# Antibody Fv design against DUF4911 domain-containing protein

Target, DUF4911 domain-containing protein: MGIEGRMDLRDVTVRLWVPRSQVALLVAMVESYESLGVVRIVDAKKALAEIYASPSFLGLLLDLLQDLSREGISVNVLEISR

Starting Fv, numbered sequentially along each chain: VH: QVQLQQSGADLVRPGASVKLSCTASGFTIEDYIMHWVKQRPEQGLEWIGRITPEIDETKYAPKFQDKATLTADTSSNTAYLQLSSLTSEDTAVYYCGRSNYEVSWGQGTTLTVSS VL: DIVMTQSQKLMSTSVGDRVSITCKASQIIFNYAAWYQQKPGQSPKPLIYLGSRRSTGVPDRFTGSGSGTDFTLTINNVQSDDLADYFCLQTFELPFTFGAGTKLELK

Here is the predicted structure of the unmutated complex.
């Protein structure tokens, strides 16, 4: 099954960092929403993470990250790429 | 109270280097992204680059990649902008800022490059 | 680079009026737009971030709206103290880029 056969490809990468004490909460919040994205911890010591999302859900993911920042989770989006 | 205090005005000669400082109070810079911006009357505002002290990472706008060097000293809660090989084009007001979606700026540092 | 275009360079208005300053991004930036006020001889003051959120201490007569590519700063009940330059900033993609600014003057 090739990449062309999938309807919801997570080919957008959101690179971000968050204070180490808040990494677990970030992961829990993002992954509590089935369609939103998958979190990978790139460097646990530097609290650097990537979130893989589909283009159709990118807006909702960014909305969540902005809401987390308002609630005291210091999310810092660094780059968005394909 | 969140505050960014920038170093005082400076007058330097062409060809020299200068290091501008930006000291934070009311927050710790390793929890934020620190930005630098150049403002000239006829060219407006230009983003120079950012430093993310916690992950020891810098990013620059392409036009500043060979001009500017961003560093940070977390023990003094201070970000620095070094500008090299100064020319009259570097005469400007320089602002530091911190971001977490909203960017809050310091008071600015006026740099004059004159022969 | 994303270009932020403020098509209005100068706007004249009167106290009590409603004025709208526009900014257009050259690509979709979702709500990653900010608005700044700069008075002569002063540093930029944040007004709006994330398209519509007011910064601390900003009166609610300043409102931001828009998403995607088209953004608007609306000043209701314009005051004489609102004489300033207004510029937008996109914070979606590096390098961050500013609009050229809109000067607001009172008649």
């Amino acid at each position: 099954m090739g990449i062309e056969g999938r309807m919801d490809l997570r080919d957008v990468t959101v690179r971000l960092w968050v204070p180490r004490s808040q990494v677990a909460l970030l992961v829990a919040m993002v992954e509590s929403y089935e369609s939103l994205g998958v979190v990978r911890i790139v460097d646990a010591k530097k609290a650097l993470a990537e979130i893989y999302a589909s283009p159709s859900f990118l807006g909702l993911l960014l909305d969540l990250l902005q809401d987390l920042s308002r609630e005291g989770i210091s999310v810092n989006v660094l780059e968005i790429s394909r | 109270q969140v505050q960014l205090q920038q170093s005082g005005a400076d007058l330097v000669r062409p060809g020299a280097s200068v290091k501008l400082s930006c000291t934070a109070s009311g927050f710790t810079i390793e929890d934020y992204i620190m930005h630098w911006v150049k403002q000239r009357p006829e060219q407006g505002l230009e983003w120079i680059g950012r430093i993310t002290p916690e992950i020891d990472e810098t990013k620059y706008a392409p036009k500043f990649q060979d001009k500017a060097t961003l560093t940070a000293d977390t023990s003094s809660n201070t970000a620095y902008l070094q500008l090299s090989s100064l020319t009259s084009e570097d005469t400007a007001v320089y602002y530091c800022g911190r971001s977490n979606y909203e960017v809050s700026w310091g008071q600015g540092t006026t740099l004059t490059v004159s022969s | 680079d994303i270009v932020m275009t403020q098509s209005q360079k100068l706007m004249s208005t009167s106290v009590g009026d409603r004025v709208s300053i526009t900014c257009k991004a050259s690509q979709i930036i979702f709500n990653y737009a900010a608005w700044y006020q700069q008075k002569p001889g002063q540093s930029p003051k944040p007004l709006i971030y994330l398209g519509s959120r007011r910064s601390t201490g900003v009166p609610d007569r300043f409102t931001g709206s828009g998403s995607g590519t088209d953004f608007t700063l609306t000043i209701n009940n314009v005051q004489s103290d609102d004489l300033a330059d207004y510029f937008c900033l996109q914070t979606f993609e590096l390098p961050f880029t500013f609009g050229a600014g809109t000067k607001l003057e009172l008649k």

All structures and binding effects here are computed, not measured.

## 1. VH Y101F + VL F92Y

By the model's reckoning, this mutant is a weaker binder than the starting design, which remains the template. In CDR-H3, VH F101 keeps the tyrosine's packing on target Q66 and S69 and adds V77. In CDR-L3, VL Y92 still rests on target I80. One hydroxyl is removed and another added, but the contacts do not explain the loss.

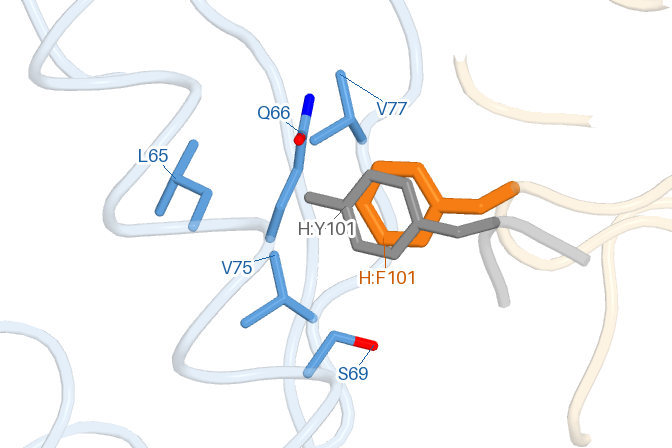
VH Y101F near target Q66, S69 and V77, with the old side chain gray, the new one orange and target residues blue. In every panel, a dashed line is a polar contact in that particular model; the text goes by what most predictions agree on, which may be fewer bonds.

## 2. VL F30Y + VL R53N

If these changes are applied, predicted binding falls sharply, with no reliable placement on the target. VL F30 (CDR-L1) packs against helical target residues L58, G59 and L62, a greasy patch that may not welcome a hydroxyl. VL R53 (CDR-L2) lies near the like-charged target R70. Either change could be responsible.

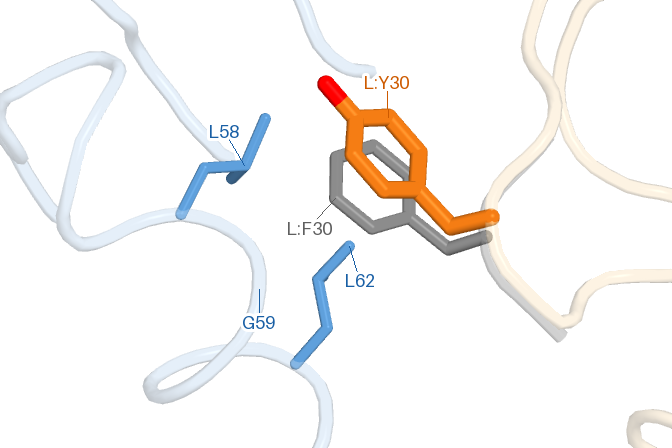
VL F30Y overlaid on the template's pose, with target L58, G59 and L62.

## 3. VL A33L

The A33L mutant is expected to keep about the template's affinity. Neither alanine nor leucine at this CDR-L1 position touches the target consistently, which probably explains the indifference. The change is not kept.

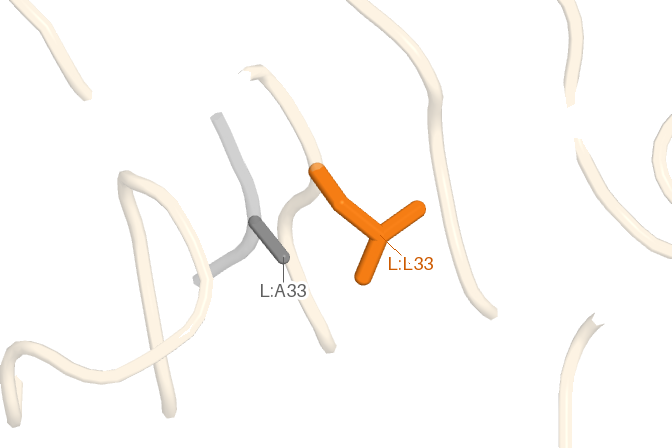
VL A33L, with no target residue near enough to draw.

## 4. VH T52V + VL L94V

In simulations of the complex, this mutant is predicted to bind more favorably, and it becomes the template. In CDR-H2, VH V52 packs on target W17 as threonine did, and trading a hydroxyl for a methyl may suit that ring. VL position 94 (CDR-L3) makes no lasting contact before or after. The gain comes even though VH R50 loses its packing and backbone hydrogen bond with target L78, and neither change can be credited alone.

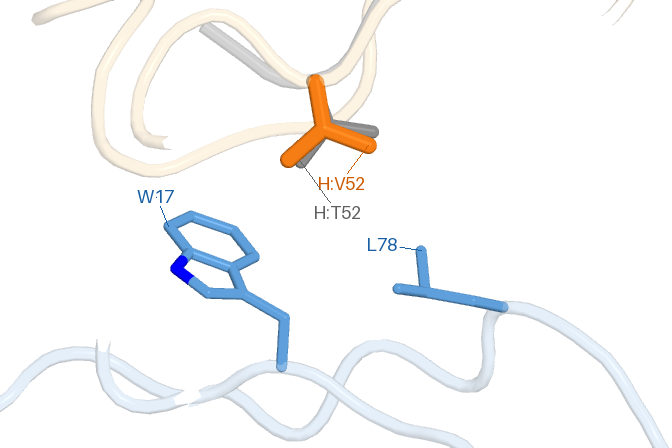
VH T52V beside target W17 and L78.

## 5. VH Y101F

The model rates Y101F alone about level with the template, which is retained. The ring again covers target Q66, S69 and V77, while VH V52 loses contact with target W17. The tyrosine hydroxyl appears dispensable. This points to VL F92Y as the liability in mutant 1, although the template then was different.

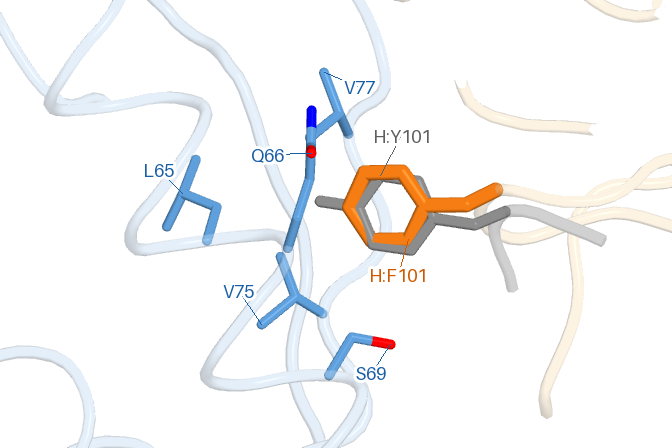
VH Y101F among target L65, Q66, S69, V75 and V77.

## 6. VH I55E + VL Y32N

With both changes applied, computed binding drops steeply and the complex has no dependable arrangement. VH I55 (CDR-H2) packs on target K46 and L48, while VL Y32 (CDR-L1) packs on target L62 and hydrogen-bonds to Q66. Glutamate could in principle pair with the lysine, but both replacements give up hydrophobic surface, a plausible joint cause.

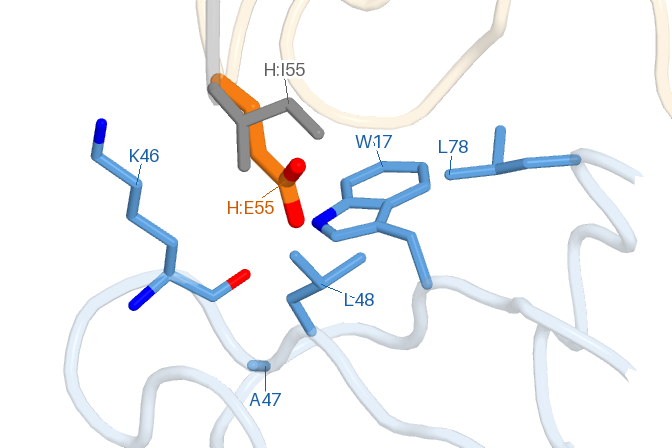
VH I55E overlaid on the template's pose, with target W17, K46, L48 and L78.

## 7. VH Y101H

The Y101H mutant is predicted to lose affinity. Where tyrosine packs on target Q66 and S69, histidine only grazes S69 and V75. Since phenylalanine is tolerated, the smaller, more polar ring probably covers this helix face too poorly.

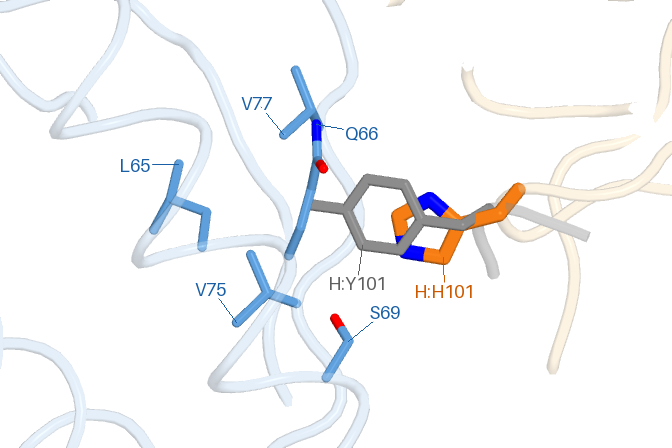
VH Y101H near target Q66, S69 and V75.

## 8. VH I33W

In simulation, I33W is predicted to bind far less favorably than the template and finds no convincing position. VH I33 (CDR-H1) sits against L78 on a target strand. The much larger indole may not fit that space.

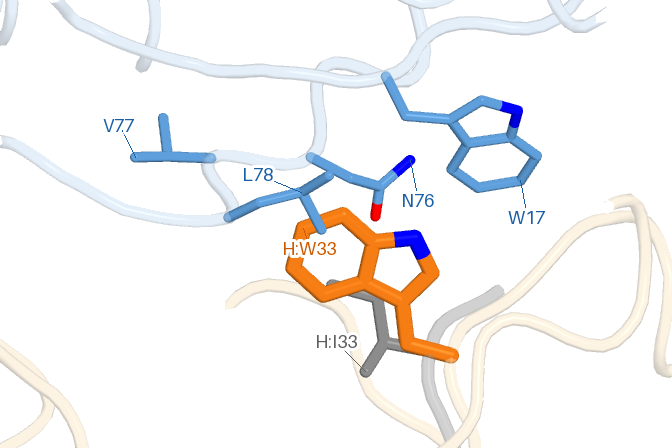
VH I33W overlaid on the template's pose, with target W17, N76, V77 and L78.

## 9. VH Y101D + VL F30G

By the model's reckoning, this mutant is a much weaker binder, and its placement is uncertain. It removes both the VH ring on target Q66 and S69 and the VL ring on target L58, G59 and L62. Aspartate and glycine are unlikely to replace that packing, though their shares of the loss are unknown.

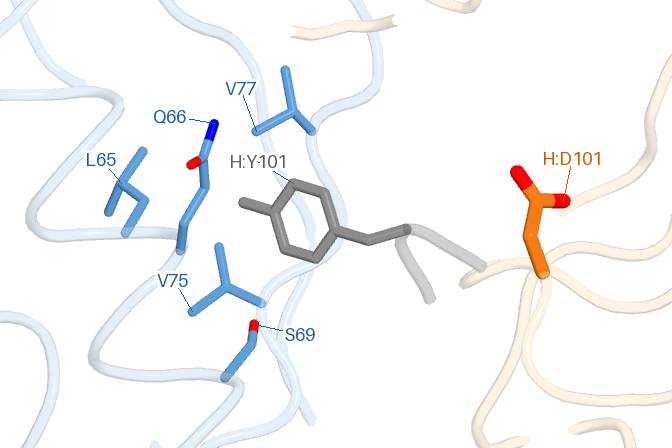
VH Y101D overlaid on the template's pose, with target L65, Q66 and S69.

## 10. VH D31I + VH Y101H

If this pair is introduced, predicted binding goes down a long way. VH D31 (CDR-H1) brushes target W17 and N76, and isoleucine brushes only W17. VH H101 packs on target S69 but not Q66, and VL Y32 loses its hydrogen bond to target Q66. Y101H alone costs less, suggesting that D31I adds to the damage.

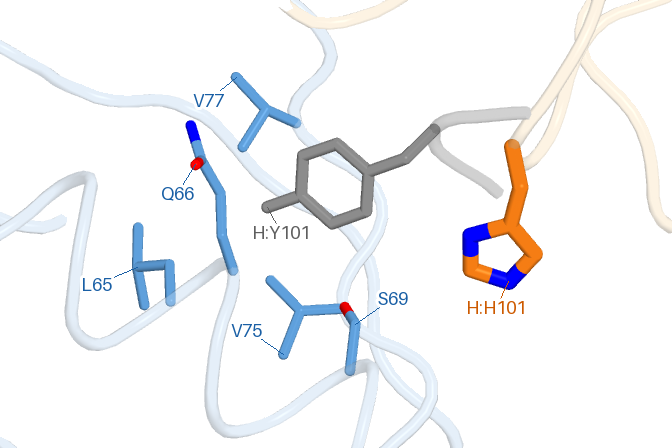
VH Y101H beside target Q66, S69 and V77.

## 11. VL R53Y + VL F92N

This mutant is expected to lose much of its affinity, and no trustworthy binding mode emerges. In the template, VL R53 packs on target R70 despite their shared charge, and VL F92 packs on target I80. Asparagine is a poor partner for isoleucine, and the arginine's packing may also matter. The two effects cannot be separated.

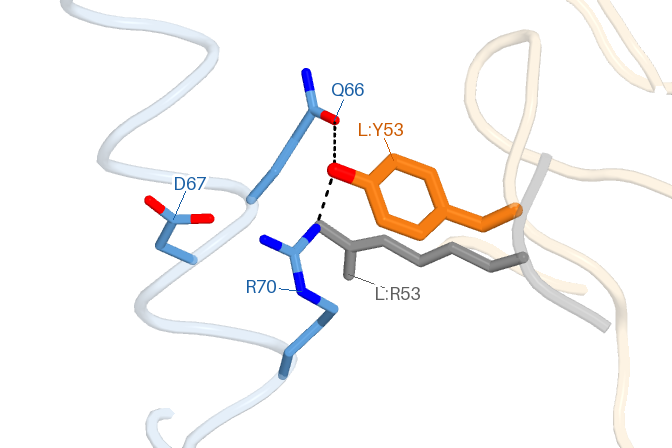
VL R53Y near target Q66, D67 and R70.

## 12. VH E54W

In the modelled complex, E54W is predicted to bind more favorably, and it becomes the template. The CDR-H2 glutamate packs only on target W17. Tryptophan packs on both W17 and the target loop residue K46, and forms hydrogen bonds with K46 involving the backbone of each. VH I33 also gains contact with target W17, and VH V52 with target L78. A broad ring probably suits the target's indole and the lysine's aliphatic stem better than a carboxylate does.

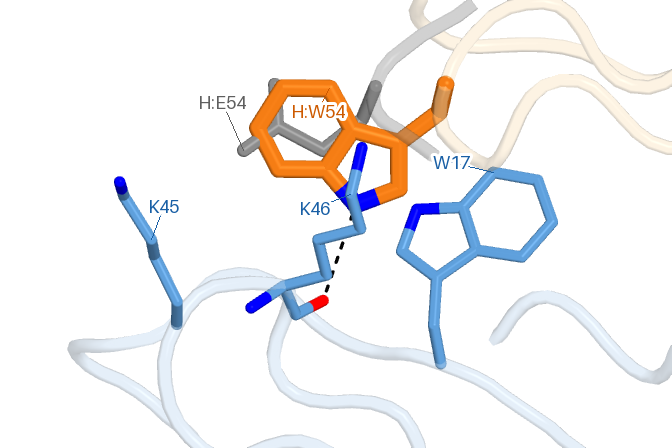
VH E54W beside target W17, K45 and K46.

## 13. VH K59L

The model makes K59L a far weaker binder than the template. VH K59 (CDR-H2) forms a salt bridge with target E79, whereas leucine has no consistent contact. VH R50 picks up a bridge to that glutamate, but apparently cannot stand in for the lysine.

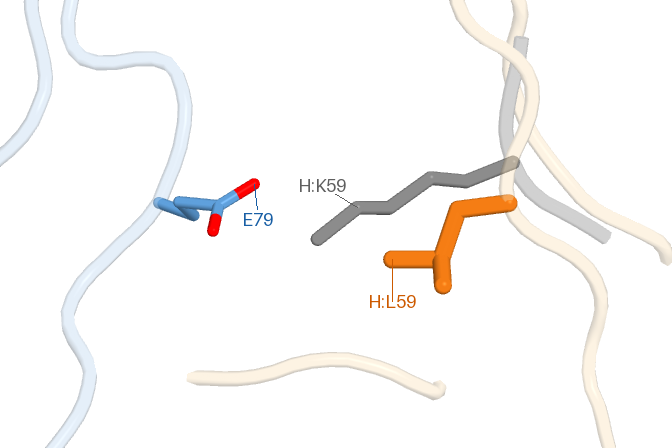
VH K59L near target E79.

## 14. VL N31F

If N31F is applied, computed binding falls heavily and the Fv has no well-defined position. VL N31 (CDR-L1) hydrogen-bonds to target Q66. Phenylalanine cannot make that bond and may crowd the helix.

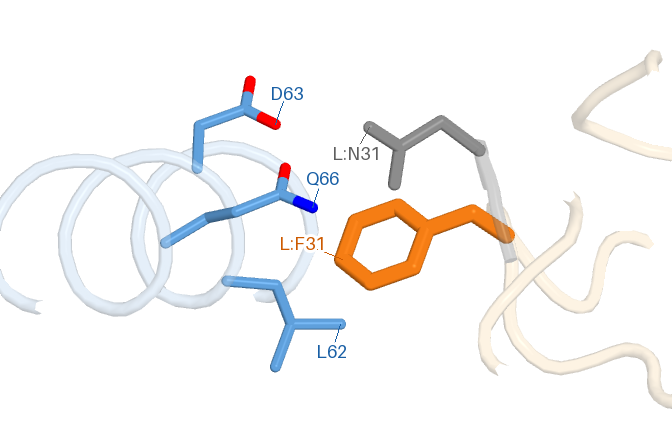
VL N31F near target L62, D63 and Q66.

## 15. VL Y32G + VL R53L

This mutant is predicted to lose a great deal of affinity, with no credible bound arrangement. Glycine removes the side chain that packs on target L62 and hydrogen-bonds to Q66. Leucine removes the like charge beside target R70, but any benefit is hidden. All three VL R53 replacements come with another change, so the arginine's own role stays unresolved.

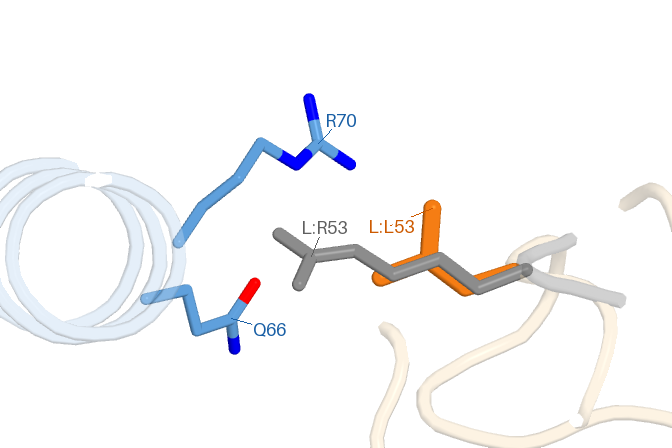
VL R53L overlaid on the template's pose, with target Q66 and R70.

## 16. VH Y101S

In simulations, Y101S is predicted to bind much less favorably. Serine loses the packing on target Q66 and S69 and makes no stable contact. VH I33 also leaves target W17, VH V52 leaves target L78, and VH W54 loses its hydrogen bond to the target K46 backbone. The ring at 101 may therefore help seat the whole heavy chain.

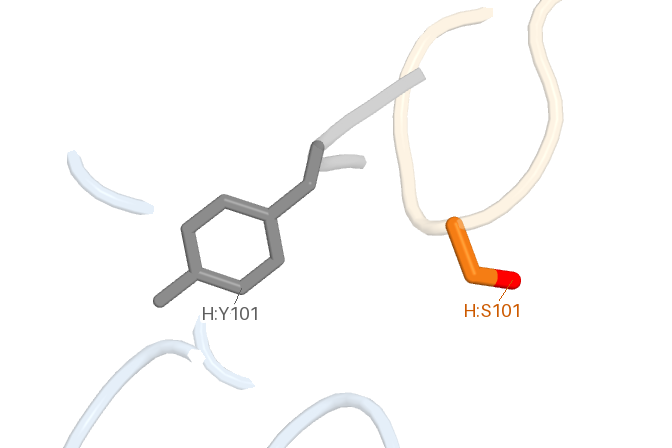
VH Y101S with the template overlaid on the mutant's pose and no target residue near enough to draw.

## 17. VH D31Q

By the model's reckoning, D31Q is a far weaker binder and cannot be placed reliably. VH D31 only skims target W17 and N76, so its contacts do not account for so large a loss.

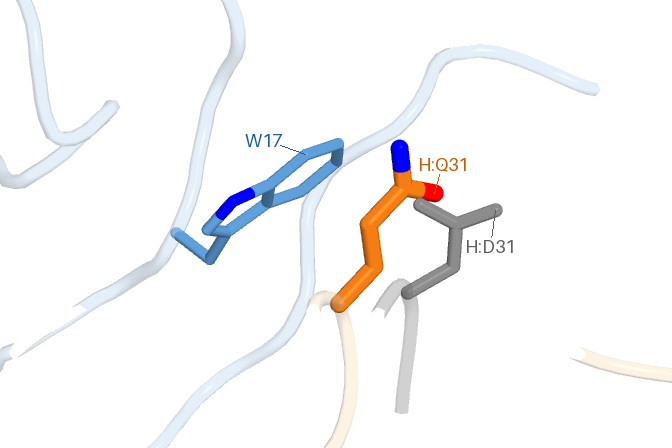
VH D31Q near target W17.

## 18. VH Y101E

With Y101E applied, predicted binding goes down. Glutamate makes only glancing contact with target Q66 and S69, and the backbone of VH W54 loses its hydrogen bond to target K46. Its greater reach may explain why it costs less than serine, but it does not appear to replace the ring.

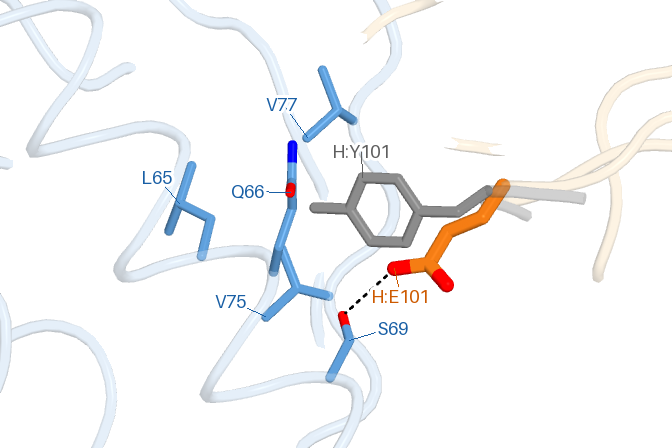
VH Y101E near target L65, Q66 and S69.

## Final design

The best design is mutant 12, carrying VH T52V + VH E54W + VL L94V. It is predicted to bind far better than the starting Fv, with moderate confidence in the modelled interface.

Final sequence: VH: QVQLQQSGADLVRPGASVKLSCTASGFTIEDYIMHWVKQRPEQGLEWIGRIVPWIDETKYAPKFQDKATLTADTSSNTAYLQLSSLTSEDTAVYYCGRSNYEVSWGQGTTLTVSS VL: DIVMTQSQKLMSTSVGDRVSITCKASQIIFNYAAWYQQKPGQSPKPLIYLGSRRSTGVPDRFTGSGSGTDFTLTINNVQSDDLADYFCLQTFEVPFTFGAGTKLELK

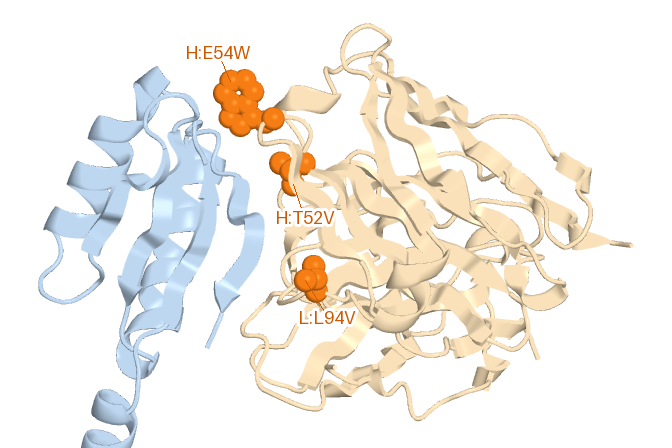
The final complex, with the target pale blue, the Fv pale orange and side chains that differ from the start as orange spheres.

## What the target wants

Around target W17, K46 and L78, the predictions favor hydrophobic packing: aliphatic side chains at VH 33, 52 and 55, and tryptophan at VH 54. They also favor lysine at VH 59 opposite target E79, alongside the untested salt bridge from VH E57 to target R15.

On the target helix, they favor tyrosine or phenylalanine at VH 101 and a small hydrogen-bonding residue at VL 31 for target Q66. VL F30 and Y32 cover the patch around target L62, and VL F92 covers target I80. These three rings look worth keeping, although each is only changed as part of a pair.

The predictions argue against small or polar replacements for the VH 101 ring, bulky rings at VH 33 or VL 31, and removing the VH 59 charge. VH D31 is also best left alone, despite its slight contact with the target.